# Fitting a helical minibinder to NEURL4

A protein surface of strands and loops, with nonpolar side chains lying among polar and charged ones, poses a chemical problem: a binder must cover the greasy groups without stranding the others away from water. Here that surface belongs to human Neuralized-like protein 4 (NEURL4), and the binder has 93 residues.

Target: TLEFLENHGKNILLSNGNRTATRVASYNQGIVVINQPLVPQLLVQVRIDFLNRQWTSSLVLGVITCAPERLNFPASACALKRAAWLLRGRGVFHNGLKICEKFGPNLDTCPEGTILGLRLDSSGGLHLHVNGVDQGVAVPDVPQPCHALVDLYGQCEQVTIVNP

Starting binder: SDRLRLFFEARRIIEEGGDPEEALKKAKEAFELFIKEGNLEFAAFTAVVIVELLKKLGKDPEEIKKWIEIAIELAEKAGNKLLVRIARELEKE

This is the structural model for those sequences.
């Protein structure tokens, strides 16, 4: 069963059988990681449950390719300098460097209820899905194994895993 | 939604240095709604926040003790070991 790992950002409270993550303080320290690695047949889906529009930026979504149990939690996902491929706003980032200016929709404008999905294709390409619609390949060749990561940053205060 | 809104409003008042009496009022309202929904984990965490506010406001030690006991009971019923540890640390102060 998909769950968020107990090893997470310090401002996160897990609930609902570790399938719901809530950032209960500040605007950062909200990194969570999905407990199972991505495989081609797995579409990991999270729903945005709760937003605070007082912040300008919202969640970061992506993957890490290092062991998630040993992840040291920086204040934000964009501070990860190794083993990270991240979607933020419309951009794609690798190890803190922007590698694509525009990919898919702007994550900073996704409303409550949006379901965001990540999957690998058979070639190792990372796909973003939005409300069930494939947005294409964000990253063409992600090293495996990798784990989905969500940073409940800024606007984003709660997400839930909606996989069966 | 009303309970989460109240909880986060109370948190923002605390973080921004606002009126802790207003934060306490909102936290107590959120607590009641979490209880009504059976959300024991958020009810327990909200009780912890209430204790912190009561201590900051210099309220009656007996009221503070009551809320610590509520936080512990709810955390134990929820089966959340982290929340139990957090609530029990409040007893040591």
């Amino acid at each position: 069963t998909l769950e968020f790992l107990e090893n997470h950002g310090k401002n996160i409270l897990l609930s609902n059988g570790n399938r719901t993550a809530t950032r209960v303080a500040s605007y950062n320290q909200g990194i969570v990681v999905i407990n199972q690695p991505l495989v081609p047949q797995l579409l990991v889906q999270v729903r945005i449950d709760f937003l605070n529009r007082q912040w300008t930026s919202s969640l970061v979504l992506g993957v890490i390719t290092c062991a998630p149990e040993r992840l040291n939690f920086p204040a934000s996902a964009c501070a990860l300098k190794r083993a990270a491929w991240l979607l933020r706003g419309r951009g794609v980032f690798h190890n803190g460097l922007k590698i694509c200016e525009k990919f898919g929709p702007n994550l900073d404008t996704c409303p409550e209820g949006t379901i965001l999905g990540l999957r690998l294709d058979s070639s190792g390409g990372l796909h973003l899905h939005v409300n069930g619609v494939d947005q294409g390949v964000a990253v063409p060749d992600v090293p495996q194994p990798c784990h989905a990561l969500v940073d409940l940053y800024g606007q984003c205060e709660q997400v839930t895993i909606v996989n069966p | 939604s009303d309970r989460l809104r109240l909880f986060f409003e109370a948190r923002r008042i605390i973080e921004e240095g606002g009126d802790p009496e207003e934060a306490l009022k909102k936290a107590k309202e959120a607590f009641e709604l979490f209880i009504k929904e059976g959300n024991l984990e958020f009810a327990a965490f909200t009780a912890v926040v209430i204790v912190e506010l009561l201590k900051k406001l210099g309220k009656d030690p007996e009221e503070i003790k009551k809320w610590i006991e509520i936080a512990i009971e709810l955390a134990e019923k929820a089966g959340n070991k982290l929340l139990v540890r957090i609530a029990r640390e409040l007893e040591k102060e």

All structures and outcomes here are computed, and none is confirmed by experiment. Each step modifies the best design so far, called the reference. The first reference is the starting binder, which has no reliable placement on the target.

## Step 1: R3A/E41T/E89K

R3A/E41T/E89K is evaluated for its effect on binding, and the prediction is neutral. These substitutions in helices 1, 3 and 5 leave the binder as poorly placed as before, so they are dropped.

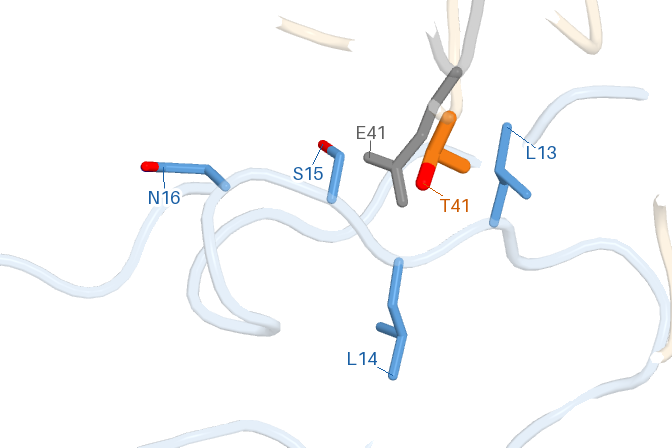
E41T near target L13, L14, S15 and N16, with the old side chain gray, the new one orange and target residues blue. Here and below, any dashes link polar atoms that lie close in one sampled model; some don't hold up in repeat predictions, and the text doesn't count them.

## Step 2: R3A/V49Y/E89K

Against the reference, R3A/V49Y/E89K is predicted to leave an equally poor binder. With a large aromatic side chain at position 49 in helix 3, there is still no dependable pose. The reference stands.

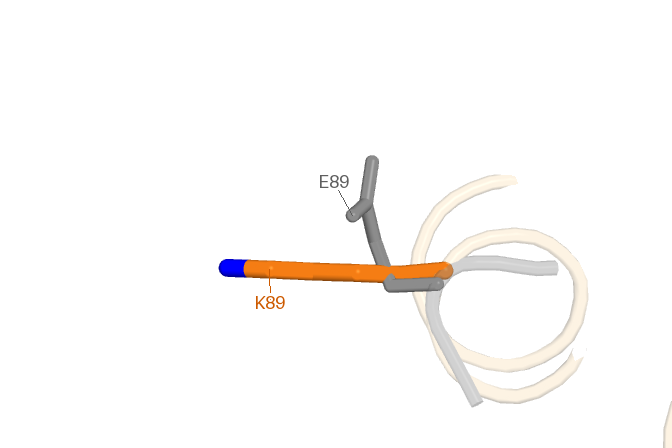
E89K, with the old binder laid onto the new pose and no target residue close enough to draw.

## Step 3: R3A/V49L/E89K

For R3A/V49L/E89K, the computed outcome is positive for binding. A credible pose appears, although none of the new residues consistently touches the target. Only leucine in place of tyrosine distinguishes this design from the previous attempt, suggesting an indirect effect of position 49, perhaps on helix packing. All three substitutions are kept.

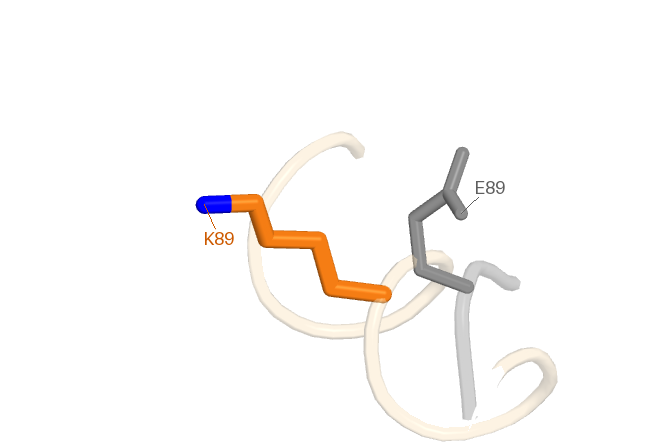
E89K, with no target residue near enough to show.

## Step 4: F45L/L49V

Per the model, F45L/L49V probably impairs recognition of the target. Binder F45 in helix 3 rests against target L13 and V24, a nonpolar pair suited to a broad ring, and the variant's placement becomes uncertain. Either losing that ring or reverting position 49 could be responsible. Neither is retained.

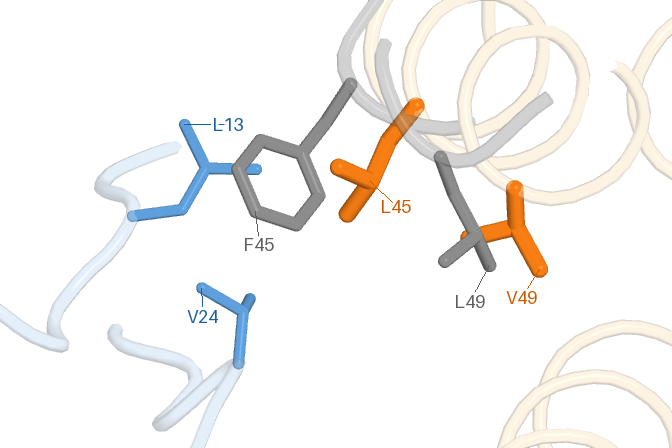
F45L/L49V with target L13 and V24.

## Step 5: L49M/L82W/R85E

For L49M/L82W/R85E, predicted binding is much higher. In helix 5, binder L82 only grazes target H8, whereas W82 lies against target L13, plausibly burying more nonpolar surface. Binder positions 49 and 85 make no lasting contact.

Elsewhere, binder F42 leaves target V24, while binder R11 settles against it and hydrogen bonds to the backbone of target R23, despite their like charges. The three substitutions share the credit and enter the reference.

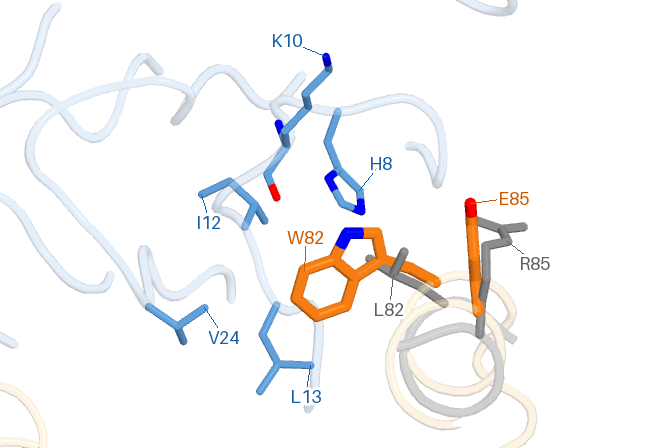
L82W/R85E with target H8, K10, I12, L13 and V24.

## Step 6: R11V/R12T/E15L

R11V/R12T/E15L is assessed for binding, and the computed call is strongly unfavorable. In the reference's helix 1, R11 and R12 both form salt bridges with target E157. R11 also hydrogen bonds to the target backbone at R23 and S26, and binder E15 does so at S26. The uncharged replacements cannot reproduce this network, which may explain why no reliable pose survives. They are discarded.

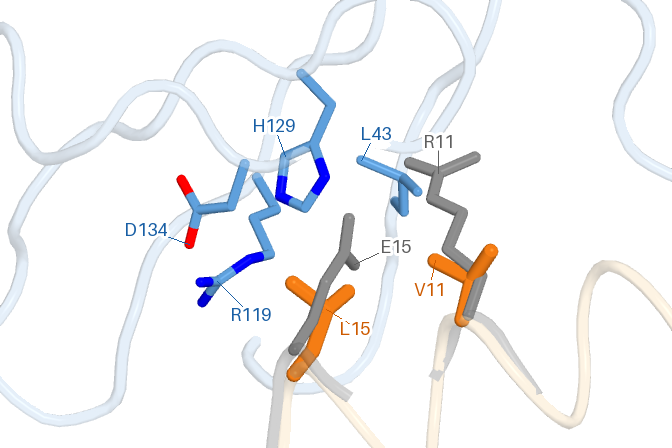
R11V/E15L, with the old binder laid onto the new pose, beside target L43, R119, H129 and D134.

## Step 7: M49V/W82Y

Against the reference, M49V/W82Y is predicted to give a poorer binder. Binder Y82 gives up tryptophan's contact with target L13 and merely brushes target K10 and I12. Binder R11 shifts its hydrogen bond from the backbone of target R23 to that of V24. Position 49 stays off the interface, so the smaller ring is the likelier cause, though it is not tested alone. The reference is unchanged.

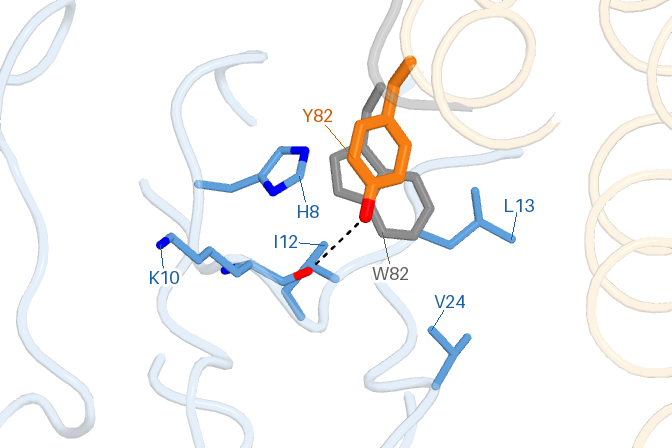
W82Y with target H8, K10, I12, L13 and V24.

## Step 8: L4F/R5Y/M49V/I86L

Per the model, L4F/R5Y/M49V/I86L probably enhances recognition greatly. In helix 1, binder L4 scarcely reaches target Q158, but F4 sits against both Q158 and target F50, which binder Y5 also skims. Positions 49 and 86 have no regular target partner. At target V24, binder F42 replaces binder F7, while binder E15 loses its bond to target S26.

Aromatic packing by F4 is an attractive explanation, but the substitutions arrive together, and all four carry forward.

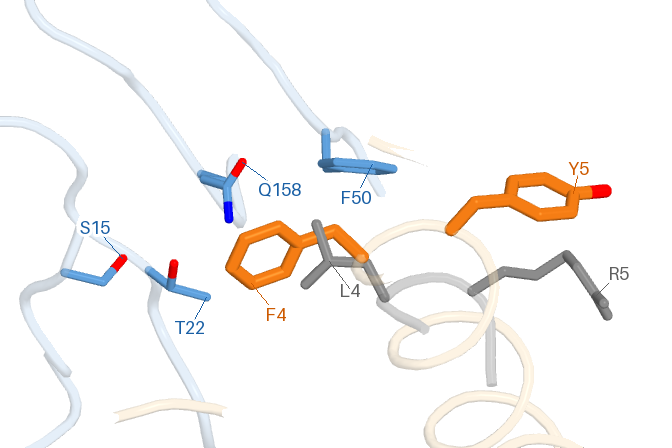
L4F/R5Y with target S15, T22, F50 and Q158.

## Step 9: Y5R/E16R/L83I

The computed outcome of Y5R/E16R/L83I is negative for binding. Binder position 5 still skims target F50, position 16 remains out of contact, and I83 meets target L13 as leucine does. Isoleucine's branching may fit less well, but the contacts do not settle the cause. The set is rejected.

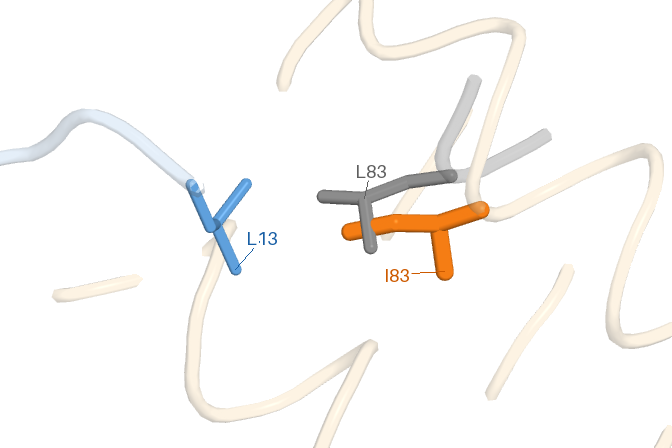
L83I beside target L13.

## Step 10: Y5R/E41N

For Y5R/E41N, predicted binding is about steady. Binder N41 keeps glutamate's contact with target L13 and trades packing against target S15 for a hydrogen bond to the backbone of target L14, possibly an even exchange. Position 5 keeps its glancing contact. The reference stays.

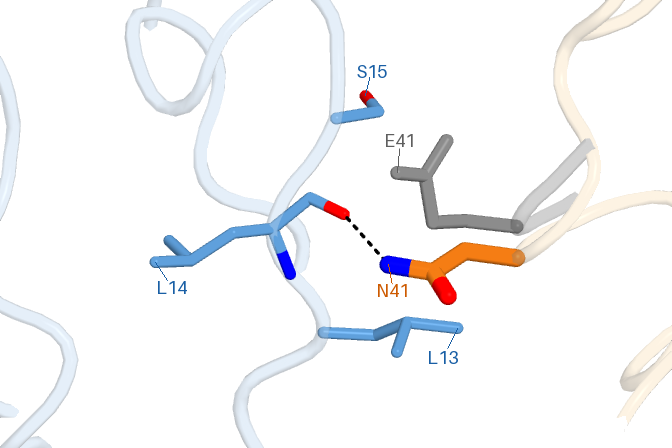
E41N with target L13, L14 and S15.

## Step 11: E85D

E85D is evaluated for binding, and the prediction is roughly neutral. Neither acid holds a target contact, and the substitution is not adopted. Binder E15 approaches the like charge of target E157, as it also does in steps 9 and 10, so that approach alone is unlikely to explain the loss in step 9.

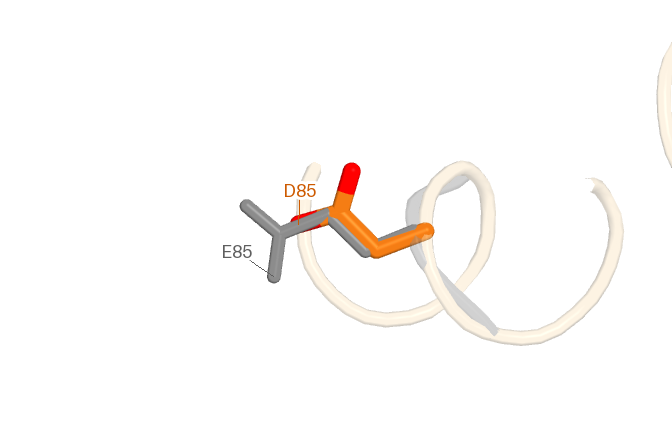
E85D, with no target residue within drawing range.

## Step 12: Y5R/V49M/K81R

Against the reference, Y5R/V49M/K81R is predicted to make a slightly better binder. Binder R5 brushes target F50 much as tyrosine does, and positions 49 and 81 make no persistent contact, leaving the small gain unexplained. This design becomes the reference.

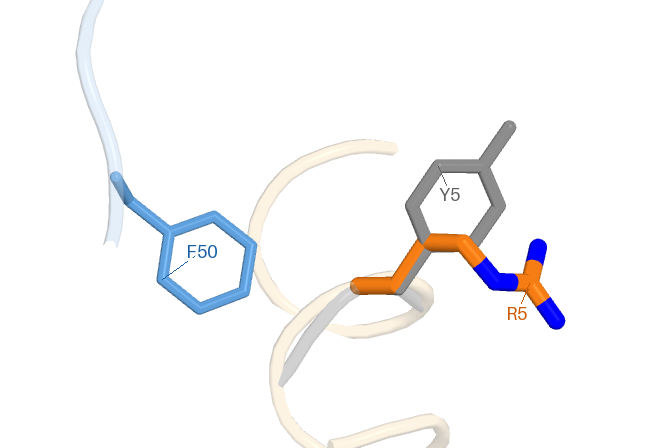
Y5R beside target F50.

## Step 13: E16R/A27M/R81K

For E16R/A27M/R81K, the computed outcome is essentially flat. These positions in helices 1, 2 and 5 lie outside the interface. Binder R11 moves its backbone hydrogen bond from target R23 to V24, apparently at little cost. The substitutions are set aside.

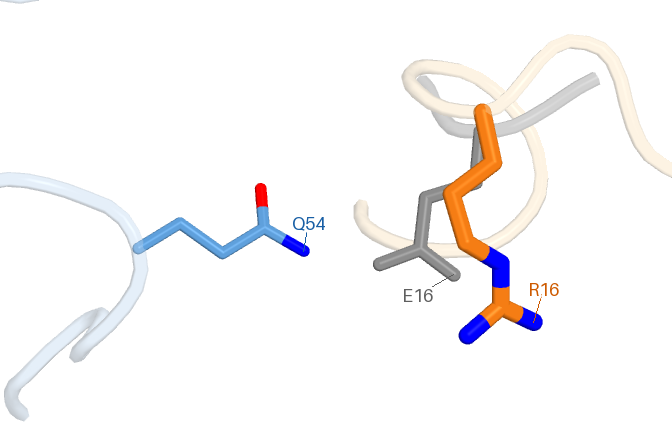
E16R with target Q54.

## Step 14: F8Y/R11L

Per the model, F8Y/R11L probably impairs recognition severely. In the reference, F8 of helix 1 nestles against target T22, F50 and E157, while R11 pairs with E157. The variant docks differently: Y8 meets target R47 and I115 and hydrogen bonds to the backbone of target G113, while L11 touches target N131. The added hydroxyl, the lost charge or both may disfavor the original site. The reference is retained.

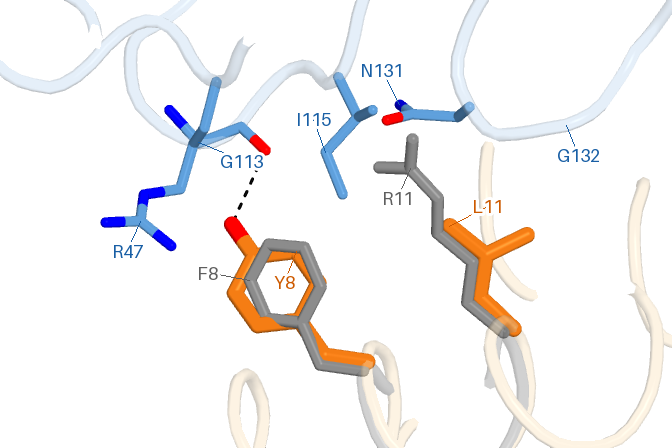
F8Y/R11L, with the old binder laid onto the new pose, near target R47, G113, I115, N131 and G132.

## Step 15: M49V/E85D

For M49V/E85D, expected binding is about steady. Neither position engages the target before or after, and valine at 49 appears acceptable in this background. The reference does not change.

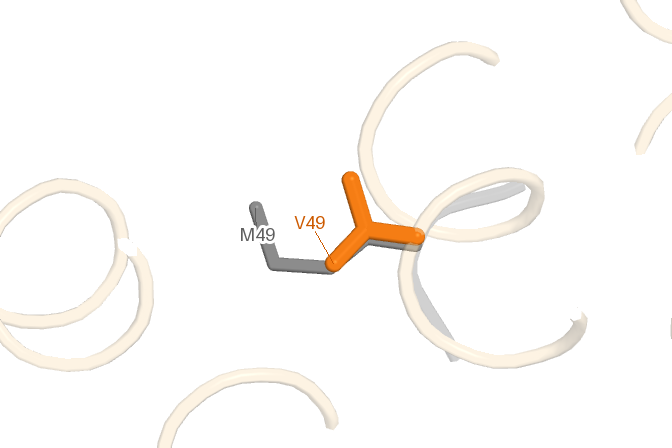
M49V, with no target residue close enough to appear.

## Step 16: R5H/F8W

R5H/F8W is assessed for binding, and the computed call is strongly unfavorable. The binder no longer has a trustworthy placement. Binder R5 only grazes target F50, whereas F8 fits against target T22, F50 and E157, so crowding by tryptophan is a reasonable inference, although histidine may contribute. Both substitutions are dropped.

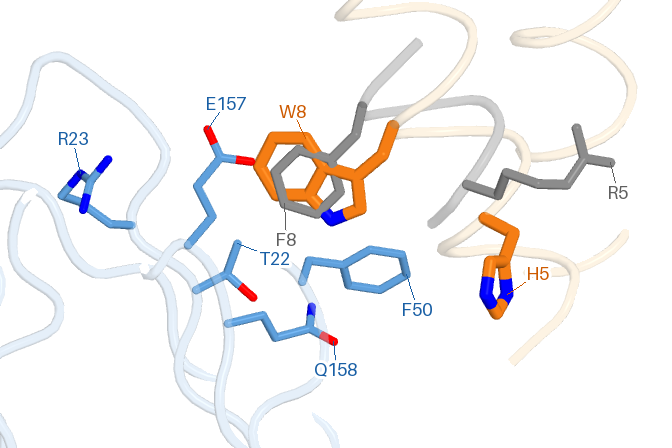
R5H/F8W with target T22, R23, F50, E157 and Q158.

## The resulting design

The best design is that of step 12, predicted to bind far better than the start, with a confidently modelled interface. It carries R3A/L4F/V49M/K81R/L82W/R85E/I86L/E89K.

Final binder: SDAFRLFFEARRIIEEGGDPEEALKKAKEAFELFIKEGNLEFAAFTAVMIVELLKKLGKDPEEIKKWIEIAIELAEKAGNRWLVELARKLEKE

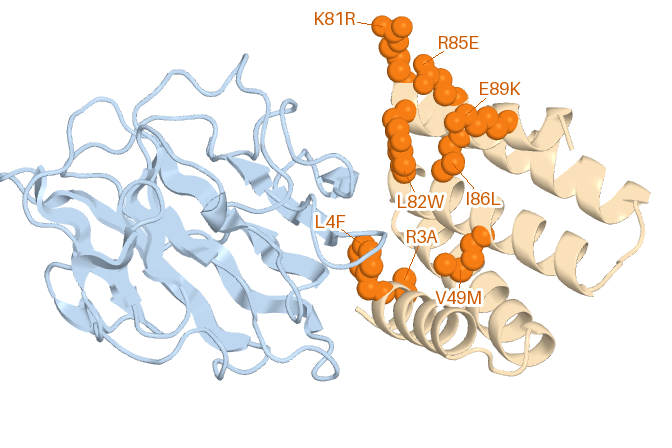
The final complex, with the target pale blue, the binder pale orange and side chains that differ from the start as orange spheres.

## What this target wants

The predictions favor nonpolar cover for two patches. From binder helix 1, F4 and F8 pack against target F50 and its neighbors. From helices 3 and 5, F42, F45, W82 and L83 gather around target L13, with F42 and F45 also covering target V24. Alongside this packing, they favor arginines at binder positions 11 and 12, which pair with target E157, with R11 also bonding to the target backbone.

Binder position 41 appears to accept glutamate or asparagine, and position 5 arginine or tyrosine. Position 49 seems to act indirectly, and tolerates valine or methionine in the final background.

The predictions argue against removing the arginines at 11 and 12, enlarging F8, shrinking F45 or W82, or putting isoleucine at 83, though each of these warnings comes from substitutions made in combination.